Design review of a minibinder against an Rrf2 family protein

The starting design is a helical minibinder of 74 residues that sits against an Rrf2 family protein from the Bacteroidota/Chlorobiota group, with four of its helices making contact.

Target sequence: MAYTLSYSKAILVLIFISDKIRRGETDYISTKIMSELLNIPRPTLSVILSNLMRAGILQTKEGANGGVRMAKTEENITLLDILTAIESEKPLFQTDIELNVSGNRPDNAKRVVGEKLKAAEATLKEELRRTTLRDILNSM

Starting binder sequence: SKERNQKILKEFADYFLKVLKEEAEDAEGEEEFEKIVYRVLKKLAKKNPEGFIRYFRKFDGDDQKELLEYLMSD

The predicted pose of the binder on its target:
């Protein structure tokens, strides 16, 4: 749940910006244009852009016209980089579970479940590290 | 100066995203998250309208008035 629509939208935003600039259509793109074309409410888009800029993936234009562009090349941006920018190290699985029972078996169950979910999350993140924005653009 | 202006904009962005993260911690689904984002931005625009306009001018240039009107239209 925590990684759902904002993460997917952030990837699409970066694809849009990268594709538009690569085609020479503009040097910078405004949030109004992105909001209309990508069907993302401008407040939500502002969150996505703010996170991506804080992570150094996007940069803004100085001057009156404003707008955003890529701050890194597409081959240096992994899907994991985008996830990290959007979620700021929030775990995929919540494992802080309070039980009304205690003892060896309940405590061990919580520990084992936590270990298995952390291992699954690590595997997922490693897979995301292997895919770059360039890989996606090349598959289009 | 550019350095001072960049620091002010960074502080606004950090505060915005911090407040959003705290208010949206338990949000379920896209619709609830978007309502919280709208509420946080509206509150920040009311509290610091000059900082809001200065920050979003970086994204939209002269179009930030339309964004502000959208947020305040309720």
């Amino acid at each position: 749940m925590a990684y759902t629509l904002s993460y997917s939208k952030a990837i699409l935003v970066l694809i849009f910006i990268s594709d538009k600039i690569r085609r020479g259509e503009t040097d910078y793109i405004s949030t109004k244009i992105m909001s209309e074309l990508l069907n993302i409410p401008r407040p939500t888009l502002s969150v996505i852009l703010s996170n991506l800029m804080r992570a150094g993936i996007l940069q803004t234009k100085e001057g009156a016209n404003g707008g955003v562009r890529m701050a890194k090349t597409e081959e240096n941006i992994t899907l994991l980089d985008i996830l990290t920018a959007i979620e700021s190290e929030k775990p995929l699985f919540q494992t802080d579970i309070e039980l009304n029972v205690s003892g060896n078996r309940p405590d061990n169950a919580k520990r084992v479940v936590g270990e298995k979910l952390k291992a699954a999350e690590a595997t997922l993140k490693e897979e995301l590290r292997r895919t770059t924005l360039r890989d996606i653009l090349n598959s289009m | 100066s550019k350095e001072r202006n960049q620091k002010i904009l960074k502080e606004f962005a950090d505060y915005f995203l911090k407040v959003l993260k705290e208010e949206a911690e338990d949000a379920e689904g896209e619709e609830e998250f978007e309502k919280i984002v709208y509420r946080v931005l509206k509150k920040l625009a009311k509290k610091n309208p000059e900082g809001f306009i200065r920050y979003f001018r970086k994204f939209d240039g002269d179009d930030q008035k339309e964004l502000l009107e959208y947020l305040m239209s309720d």

Much of the binder gathers around target Pro41 and the helix that follows, from Arg42 to Arg54. Binder helix 1 covers the far end of this stretch, while helix 2 lies over target Pro41, Pro43 and Val47. Helix 3 sets its Phe59 among target Thr31, Leu49, Met53, Thr60 and Val68, and helix 4 reaches target Lys32, Arg42 and Pro43.

All structures and outcomes here are computed predictions about the interface, not measurements. Each trial is compared with the parent sequence, the best design up to that point, and mutations are always in the binder.

Trial 1 changes Leu17 to Tyr and Asp60 to Gln. Leu17, in helix 1, rests on target Ser50, Asn51 and Arg54. Asp60, in helix 3, hydrogen-bonds to target Thr31 and the Lys32 backbone and forms a salt bridge with Arg42. The pair is predicted to be harmful and is dropped. The variant cannot be placed reliably on the target, so its contacts offer no explanation.

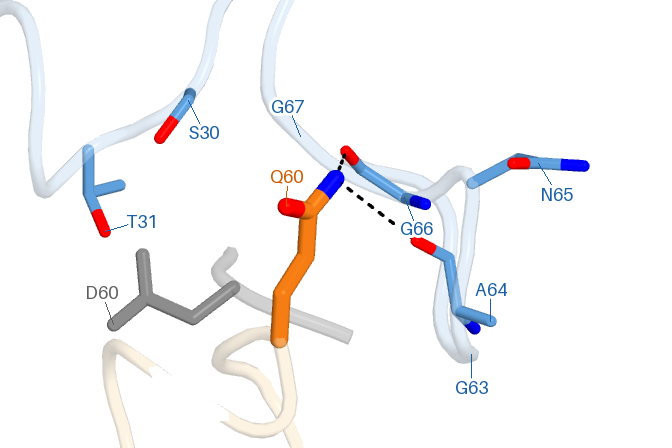
Asp60 to Gln near target Ser30, Thr31 and Gly63 to Gly67, with the old side chain gray, the new one orange and target residues blue. Here and below, any dashes link polar atoms that lie close in one sampled model; the description keeps to bonds found in a majority of the models.

Trial 2 changes Val37 to Phe and Asp60 to Phe. Val37, in helix 2, touches target Pro43 and Val47, and Asp60 makes the polar contacts just described. The calculation strongly favors this pair, which becomes the parent sequence. Phe37 keeps both of valine's partners, while Phe60 lies against target Arg42 and hydrogen-bonds to it through the binder backbone. The binder shifts, bringing its Leu17 onto target Val47 in place of its Phe16 and Leu20. The rings may cover the start of the target helix more fully, though neither can be credited alone.

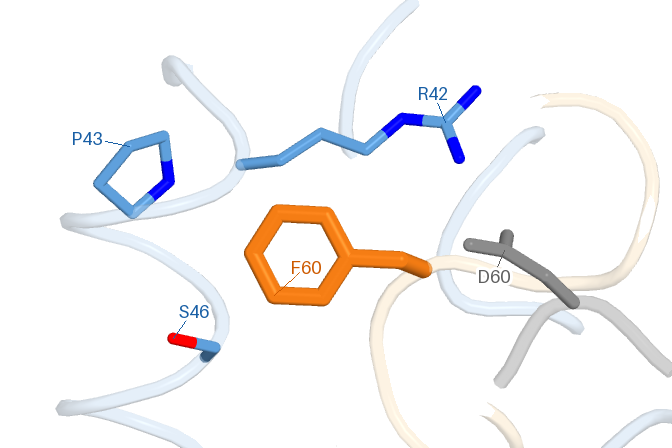
Asp60 to Phe beside target Arg42, Pro43 and Ser46, with the old binder laid onto the new pose.

Trial 3 makes two mutations in helix 3, Tyr55 to Leu and Arg57 to Gly. Tyr55 hydrogen-bonds to target Ser46, and Arg57 grazes the target loop from Ala64 to Gly66. Together they are predicted to be very harmful. Leu55 only brushes target Ser50 and Met53, and Gly57 has no lasting contact. Losing the tyrosine's hydrogen bond is a plausible cause, and flexible glycine may also loosen the helix.

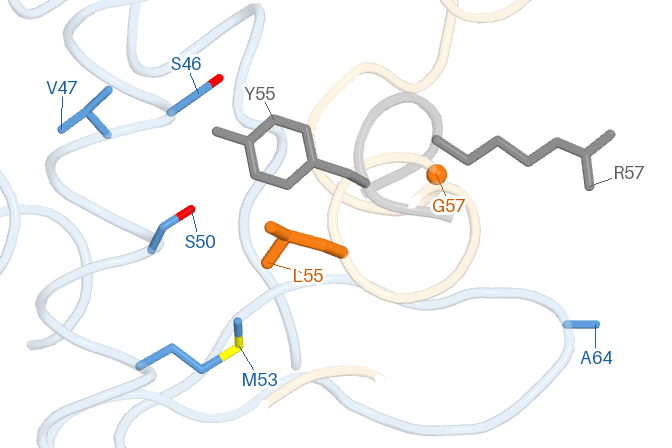
Tyr55 to Leu and Arg57 to Gly, with target Ser46, Val47, Ser50, Met53 and Ala64.

Trial 4 changes Asp26 to Gln and Glu28 to Arg in the loop after helix 1. Asp26 has no stable target partner, and Glu28 just reaches target Met1. The calculation strongly disfavors the result. Neither new residue engages the target, and binder Glu30 leaves target Pro41. The contacts explain little, though a more positive loop may suit this surface poorly.

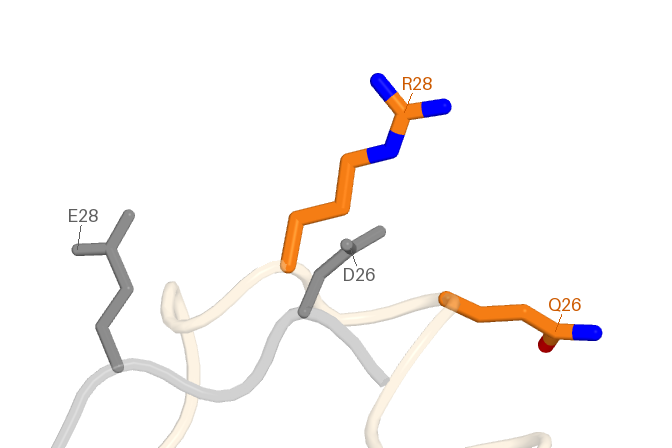
Asp26 to Gln and Glu28 to Arg, with the old binder laid onto the new pose and no target residue near enough to draw.

Trial 5 changes Glu25 to Phe, at a loop position with no regular target contact. The mutation is predicted to be harmless but no improvement, so the parent sequence stays. The ring skims target Met1, Ala2 and Lys90, probably burying too little surface to matter.

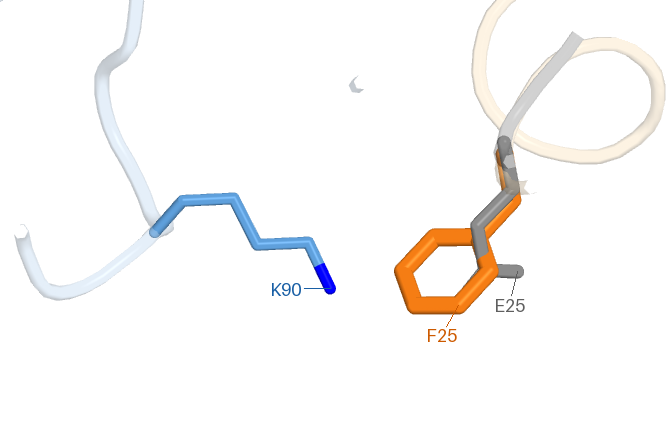
Glu25 to Phe beside target Lys90.

Trial 6 changes Leu17 to Phe, where the leucine now sits against target Val47, Ser50 and Arg54. This is strongly disfavored by the calculation. Phe17 keeps the first two partners, but both it and binder Asp14 lose their packing against target Arg54. A rigid ring seems to fit less well than a branched aliphatic chain, which would also agree with the tyrosine in trial 1.

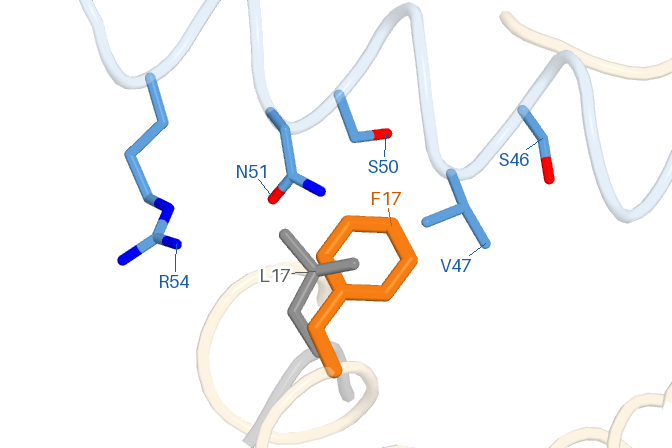
Leu17 to Phe among target Ser46, Val47, Ser50, Asn51 and Arg54.

Trial 7 changes Gly29 to Ala and Glu30 to Asn, where the loop enters helix 2. Gly29 has no consistent partner, and Glu30 leans on target Pro41. The combination is predicted to be very harmful, and no dependable binding pose emerges. The turn may need glycine's backbone freedom, or position 30 may need glutamate's length and charge.

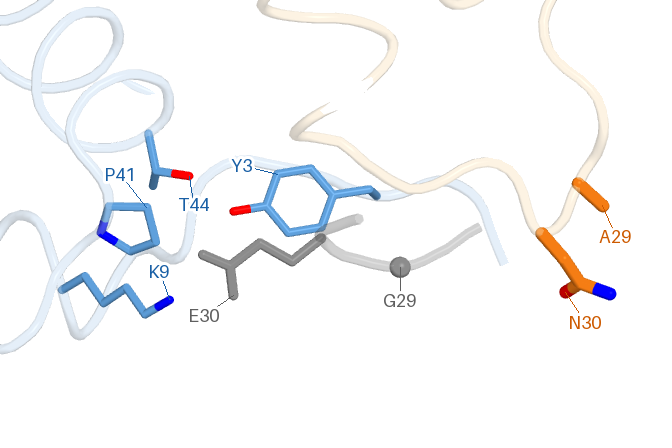
Gly29 to Ala and Glu30 to Asn near target Tyr3, Lys9, Pro41 and Thr44, with the variant laid onto the parent's pose.

Trial 8 changes Glu34 to Pro in helix 2, where the glutamate lies across target Pro41 and Pro43. The calculation weighs heavily against it and finds no trustworthy placement for the binder. Proline lacks the backbone hydrogen that a helix uses for bonding, so it probably distorts this part of the binding face.

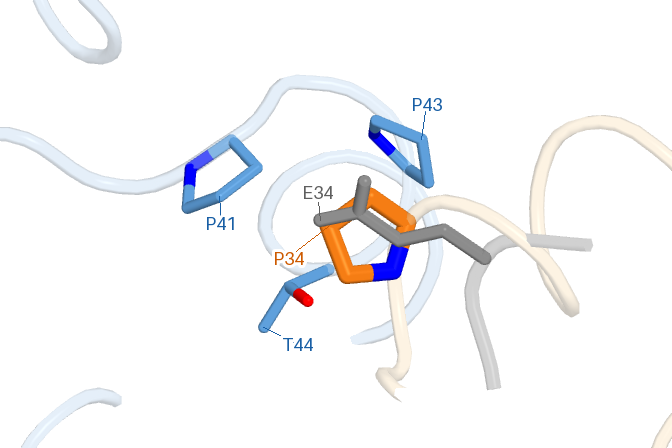
Glu34 to Pro beside target Pro41, Pro43 and Thr44, with the variant laid onto the parent's pose.

Trial 9 changes Phe33 to Met, also in helix 2. The ring makes only glancing contact with target Tyr3, Pro43, Thr44 and Val47. Replacing it is predicted to be very harmful. Met33 holds no target contact, binder Glu30 loses target Pro41, and binder Phe59 loses target Ser50. The phenylalanine may support the binder's shape more than its light contacts suggest.

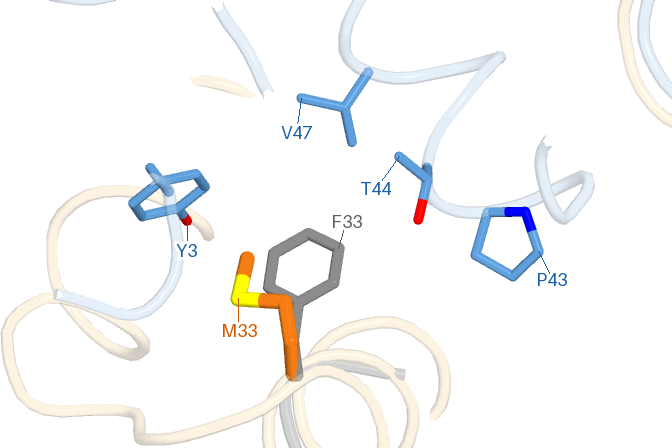
Phe33 to Met with target Tyr3, Pro43, Thr44 and Val47.

Trial 10 changes Phe37 to Gly and Phe60 to Glu. The first ring covers target Pro43 and Val47, and the second lies along target Arg42. The pair is strongly disfavored, and the pose becomes uncertain. Lost nonpolar surface is a likely reason, perhaps compounded by glycine weakening helix 2.

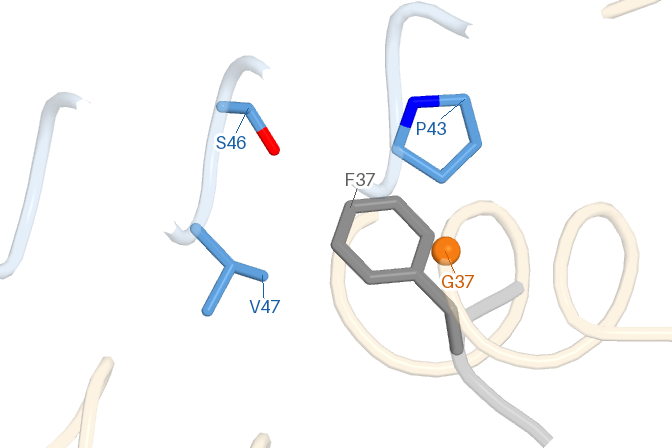
Phe37 to Gly near target Pro43, Ser46 and Val47, with the variant laid onto the parent's pose.

Trial 11 changes Glu34 to Leu and Phe59 to Val. Glu34 touches target Pro41 and Pro43, while Phe59 nestles among target Ser46, Leu49, Ser50 and Met53. The calculation disfavors the variant. Leu34 retains both prolines, but Val59 contacts target Arg42 and Ser46 and gives up the rest. Binder Lys58 also loses target Thr60 and Lys61. Valine appears too short to reach the hydrophobic patch, although the leucine could share the blame.

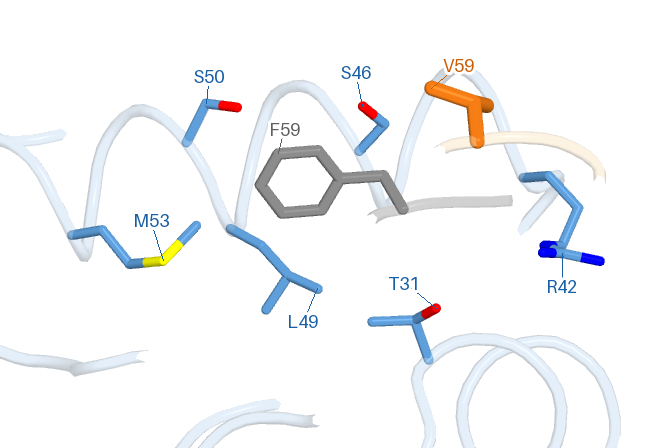
Phe59 to Val among target Thr31, Arg42, Ser46, Leu49, Ser50 and Met53.

Trial 12 changes Glu28 to Leu and Phe60 to Tyr. Glu28 grazes target Met1, and Phe60 rests on target Arg42. These mutations are predicted to do considerable harm, leaving no reliable pose. The added hydroxyl may be hard to accommodate, but Glu28 is also replaced in trial 4, so losing that acid is an equally reasonable explanation.

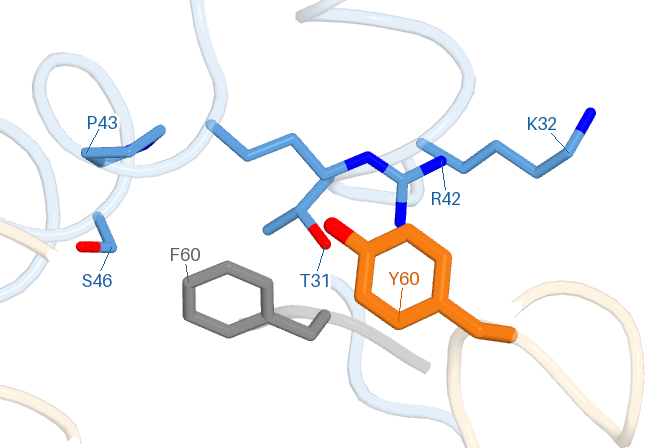
Phe60 to Tyr near target Thr31, Lys32, Arg42, Pro43 and Ser46, with the variant laid onto the parent's pose.

Trial 13 changes Ala13 to Ile in helix 1, where the alanine makes no sustained target contact. The mutation is predicted to be helpful and joins Phe37 and Phe60 in the parent sequence. Ile13 reaches target Ser50, and binder Gln6 gains a hydrogen bond to target Glu62. Binder Asp14 loses its packing and salt bridge with target Arg54, and binder Leu17 leaves target Val47. The larger side chain probably fills a gap, with enough benefit to outweigh those losses.

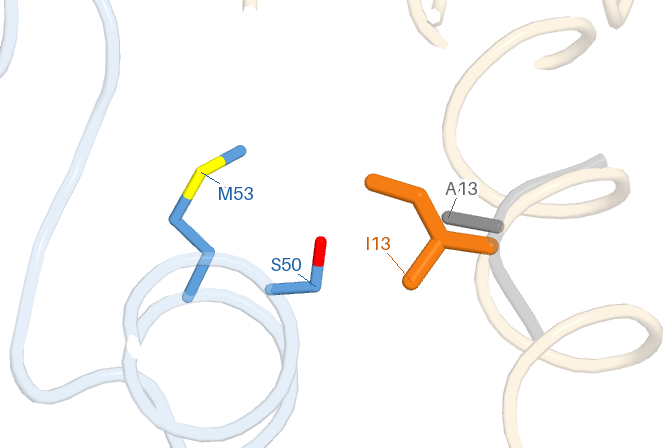
Ala13 to Ile beside target Ser50 and Met53.

Trial 14 changes Lys58 to Phe in helix 3. The lysine lies on target Thr60 and hydrogen-bonds to the backbone of target Lys61. The calculation is indifferent, and the mutation is not kept. Phe58 spreads over target Met53, Thr60, Gly66, Gly67 and Val68, but binder Gln6 and Asp63 lose their polar links to target Glu62 and Arg42, respectively. The added packing may simply offset the lost bonds.

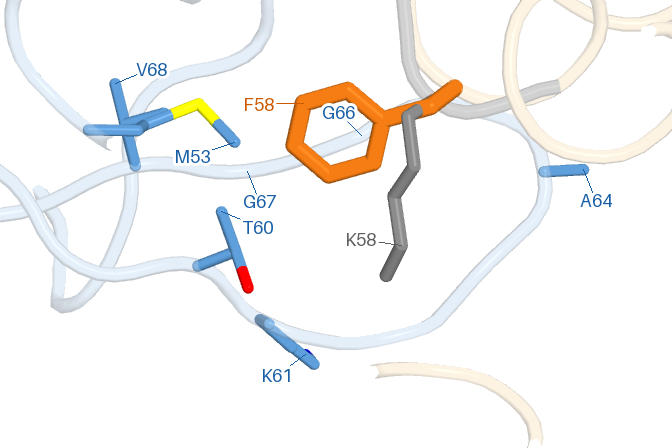
Lys58 to Phe with target Met53, Thr60, Lys61, Ala64 and Gly66 to Val68.

Trial 15 changes Arg57 to Lys and Lys58 to Arg. Arg57 brushes target Asn65, and Lys58 contacts target Thr60 and Lys61. The swap is predicted to be harmless, with no gain to carry forward. Both new residues touch target Glu62, with Arg58 forming a salt bridge to it and hydrogen bonds to target Thr60. Binder Lys2 and Gln6 each lose a contact with that glutamate, which suggests a roughly even trade.

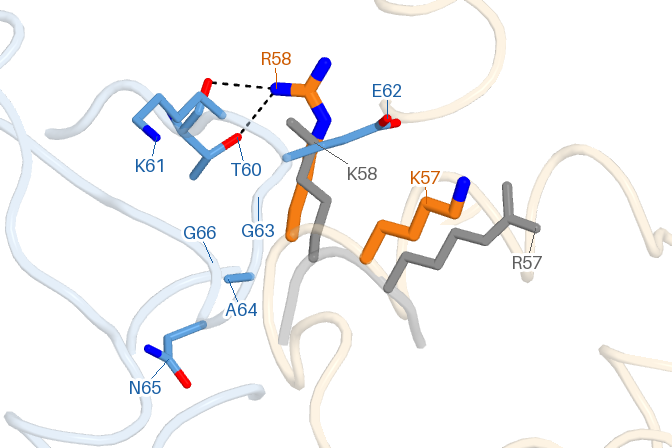
Arg57 to Lys and Lys58 to Arg along target Thr60 to Gly66.

Trial 16 changes Ile13 to Gln and Glu25 to Tyr. Ile13 sits against target Ser50, and Glu25 now just reaches target Lys90. This pair is disfavored by the calculation. Gln13 hydrogen-bonds to the serine, and Tyr25 finds no stable partner. Since a ring at position 25 is neutral in trial 5, the likelier cost is exchanging nonpolar packing for a polar contact at position 13.

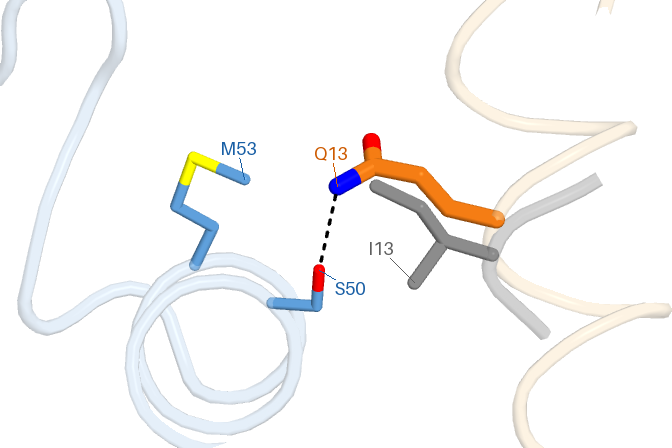
Ile13 to Gln beside target Ser50 and Met53.

Trial 17 changes Arg57 to Leu, replacing a side chain in faint contact with target Asn65. The predicted effect is harmful. Leu57 stays clear of the target, binder Gln6 loses its hydrogen bond to target Glu62, and binder Tyr55 loses its packing on target Ser46. Taken with the glycine and lysine variants, this suggests that position 57 prefers a long, basic side chain.

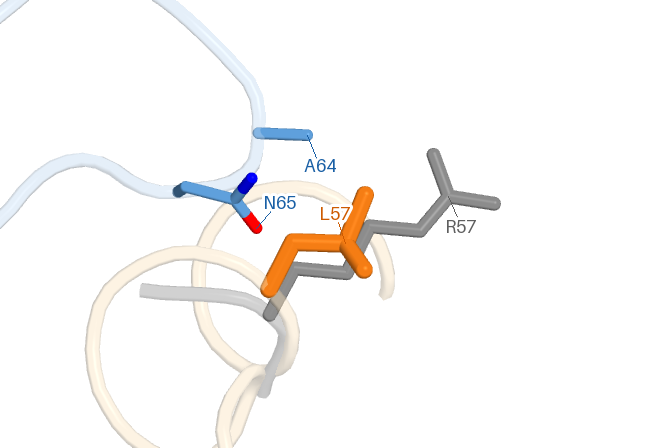
Arg57 to Leu near target Ala64 and Asn65.

Trial 18 changes Glu34 to Arg, where the glutamate rests on target Pro43. The calculation strongly disfavors it. The binder moves, Arg34 has no settled contact, and binder Tyr55 and Phe59 both lose their packing on target Ser46. A positive charge may be unwelcome near target Lys9, which pairs with Glu34 in the starting design.

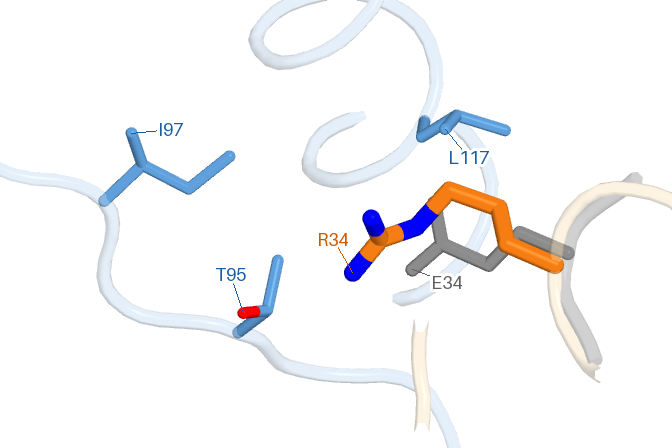
Glu34 to Arg with target Thr95, Ile97 and Leu117, the old binder laid onto the new pose.

Trial 19 changes Lys21 to Glu in helix 1, where the lysine lightly touches target Ser88 and Lys90. This is predicted to be very harmful. Glu21 forms a salt bridge with target Lys90, yet binder Gln6, Tyr55 and Asp63 lose contacts with target Glu62, Ser46 and Arg42, respectively. The new pairing at the edge may come at the expense of the fit elsewhere.

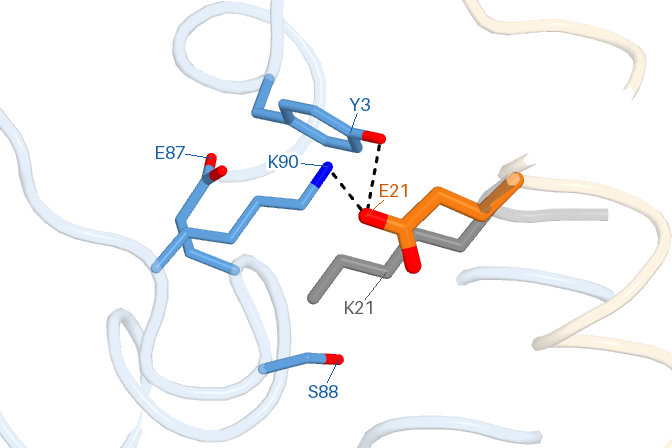
Lys21 to Glu near target Tyr3, Glu87, Ser88 and Lys90.

The best design overall is the one from trial 13, carrying Ala13 to Ile, Val37 to Phe and Asp60 to Phe. The calculation strongly favors it over the starting design and models its interface with confidence.

Final binder sequence: SKERNQKILKEFIDYFLKVLKEEAEDAEGEEEFEKIFYRVLKKLAKKNPEGFIRYFRKFFGDDQKELLEYLMSD

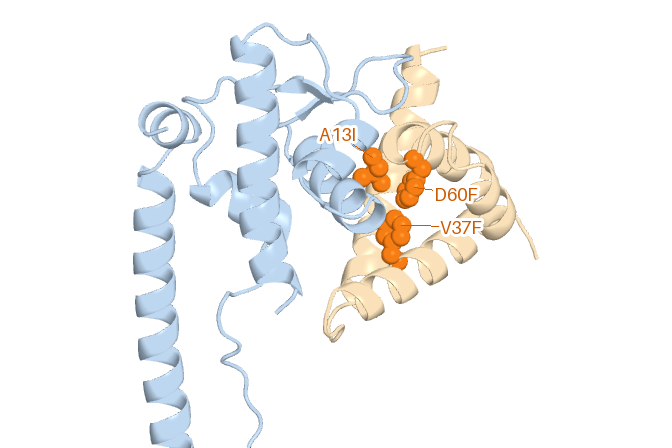
The final complex, with the target pale blue, the binder pale orange and side chains that differ from the start as orange spheres.

The predictions favor a binder that covers the target from Pro41 to Arg54 with well-fitted nonpolar side chains. Binder Phe37 and Phe60, tested only together, cover target Arg42, Pro43 and Val47, while binder Phe59 supplies the bulk to reach target Leu49 and Met53. Around target Ser50, the preference is for aliphatic residues, isoleucine at binder position 13 and leucine at 17. Polar contacts border this core, from binder Tyr55 to target Ser46, binder Gln6 to target Glu62 and binder Asp63 to target Arg42.

Elsewhere on the binder, position 58 accepts basic or aromatic side chains, and position 25 tolerates phenylalanine. The predictions favor keeping Phe33, Lys21, a basic residue at 57 and the acidic stretch from Asp26 to Glu30, even though their target contacts are sparse. They disfavor a ring at 17, proline or arginine at 34, and variants that shrink the interface aromatics, and they do not reliably reward an extra salt bridge at the edge.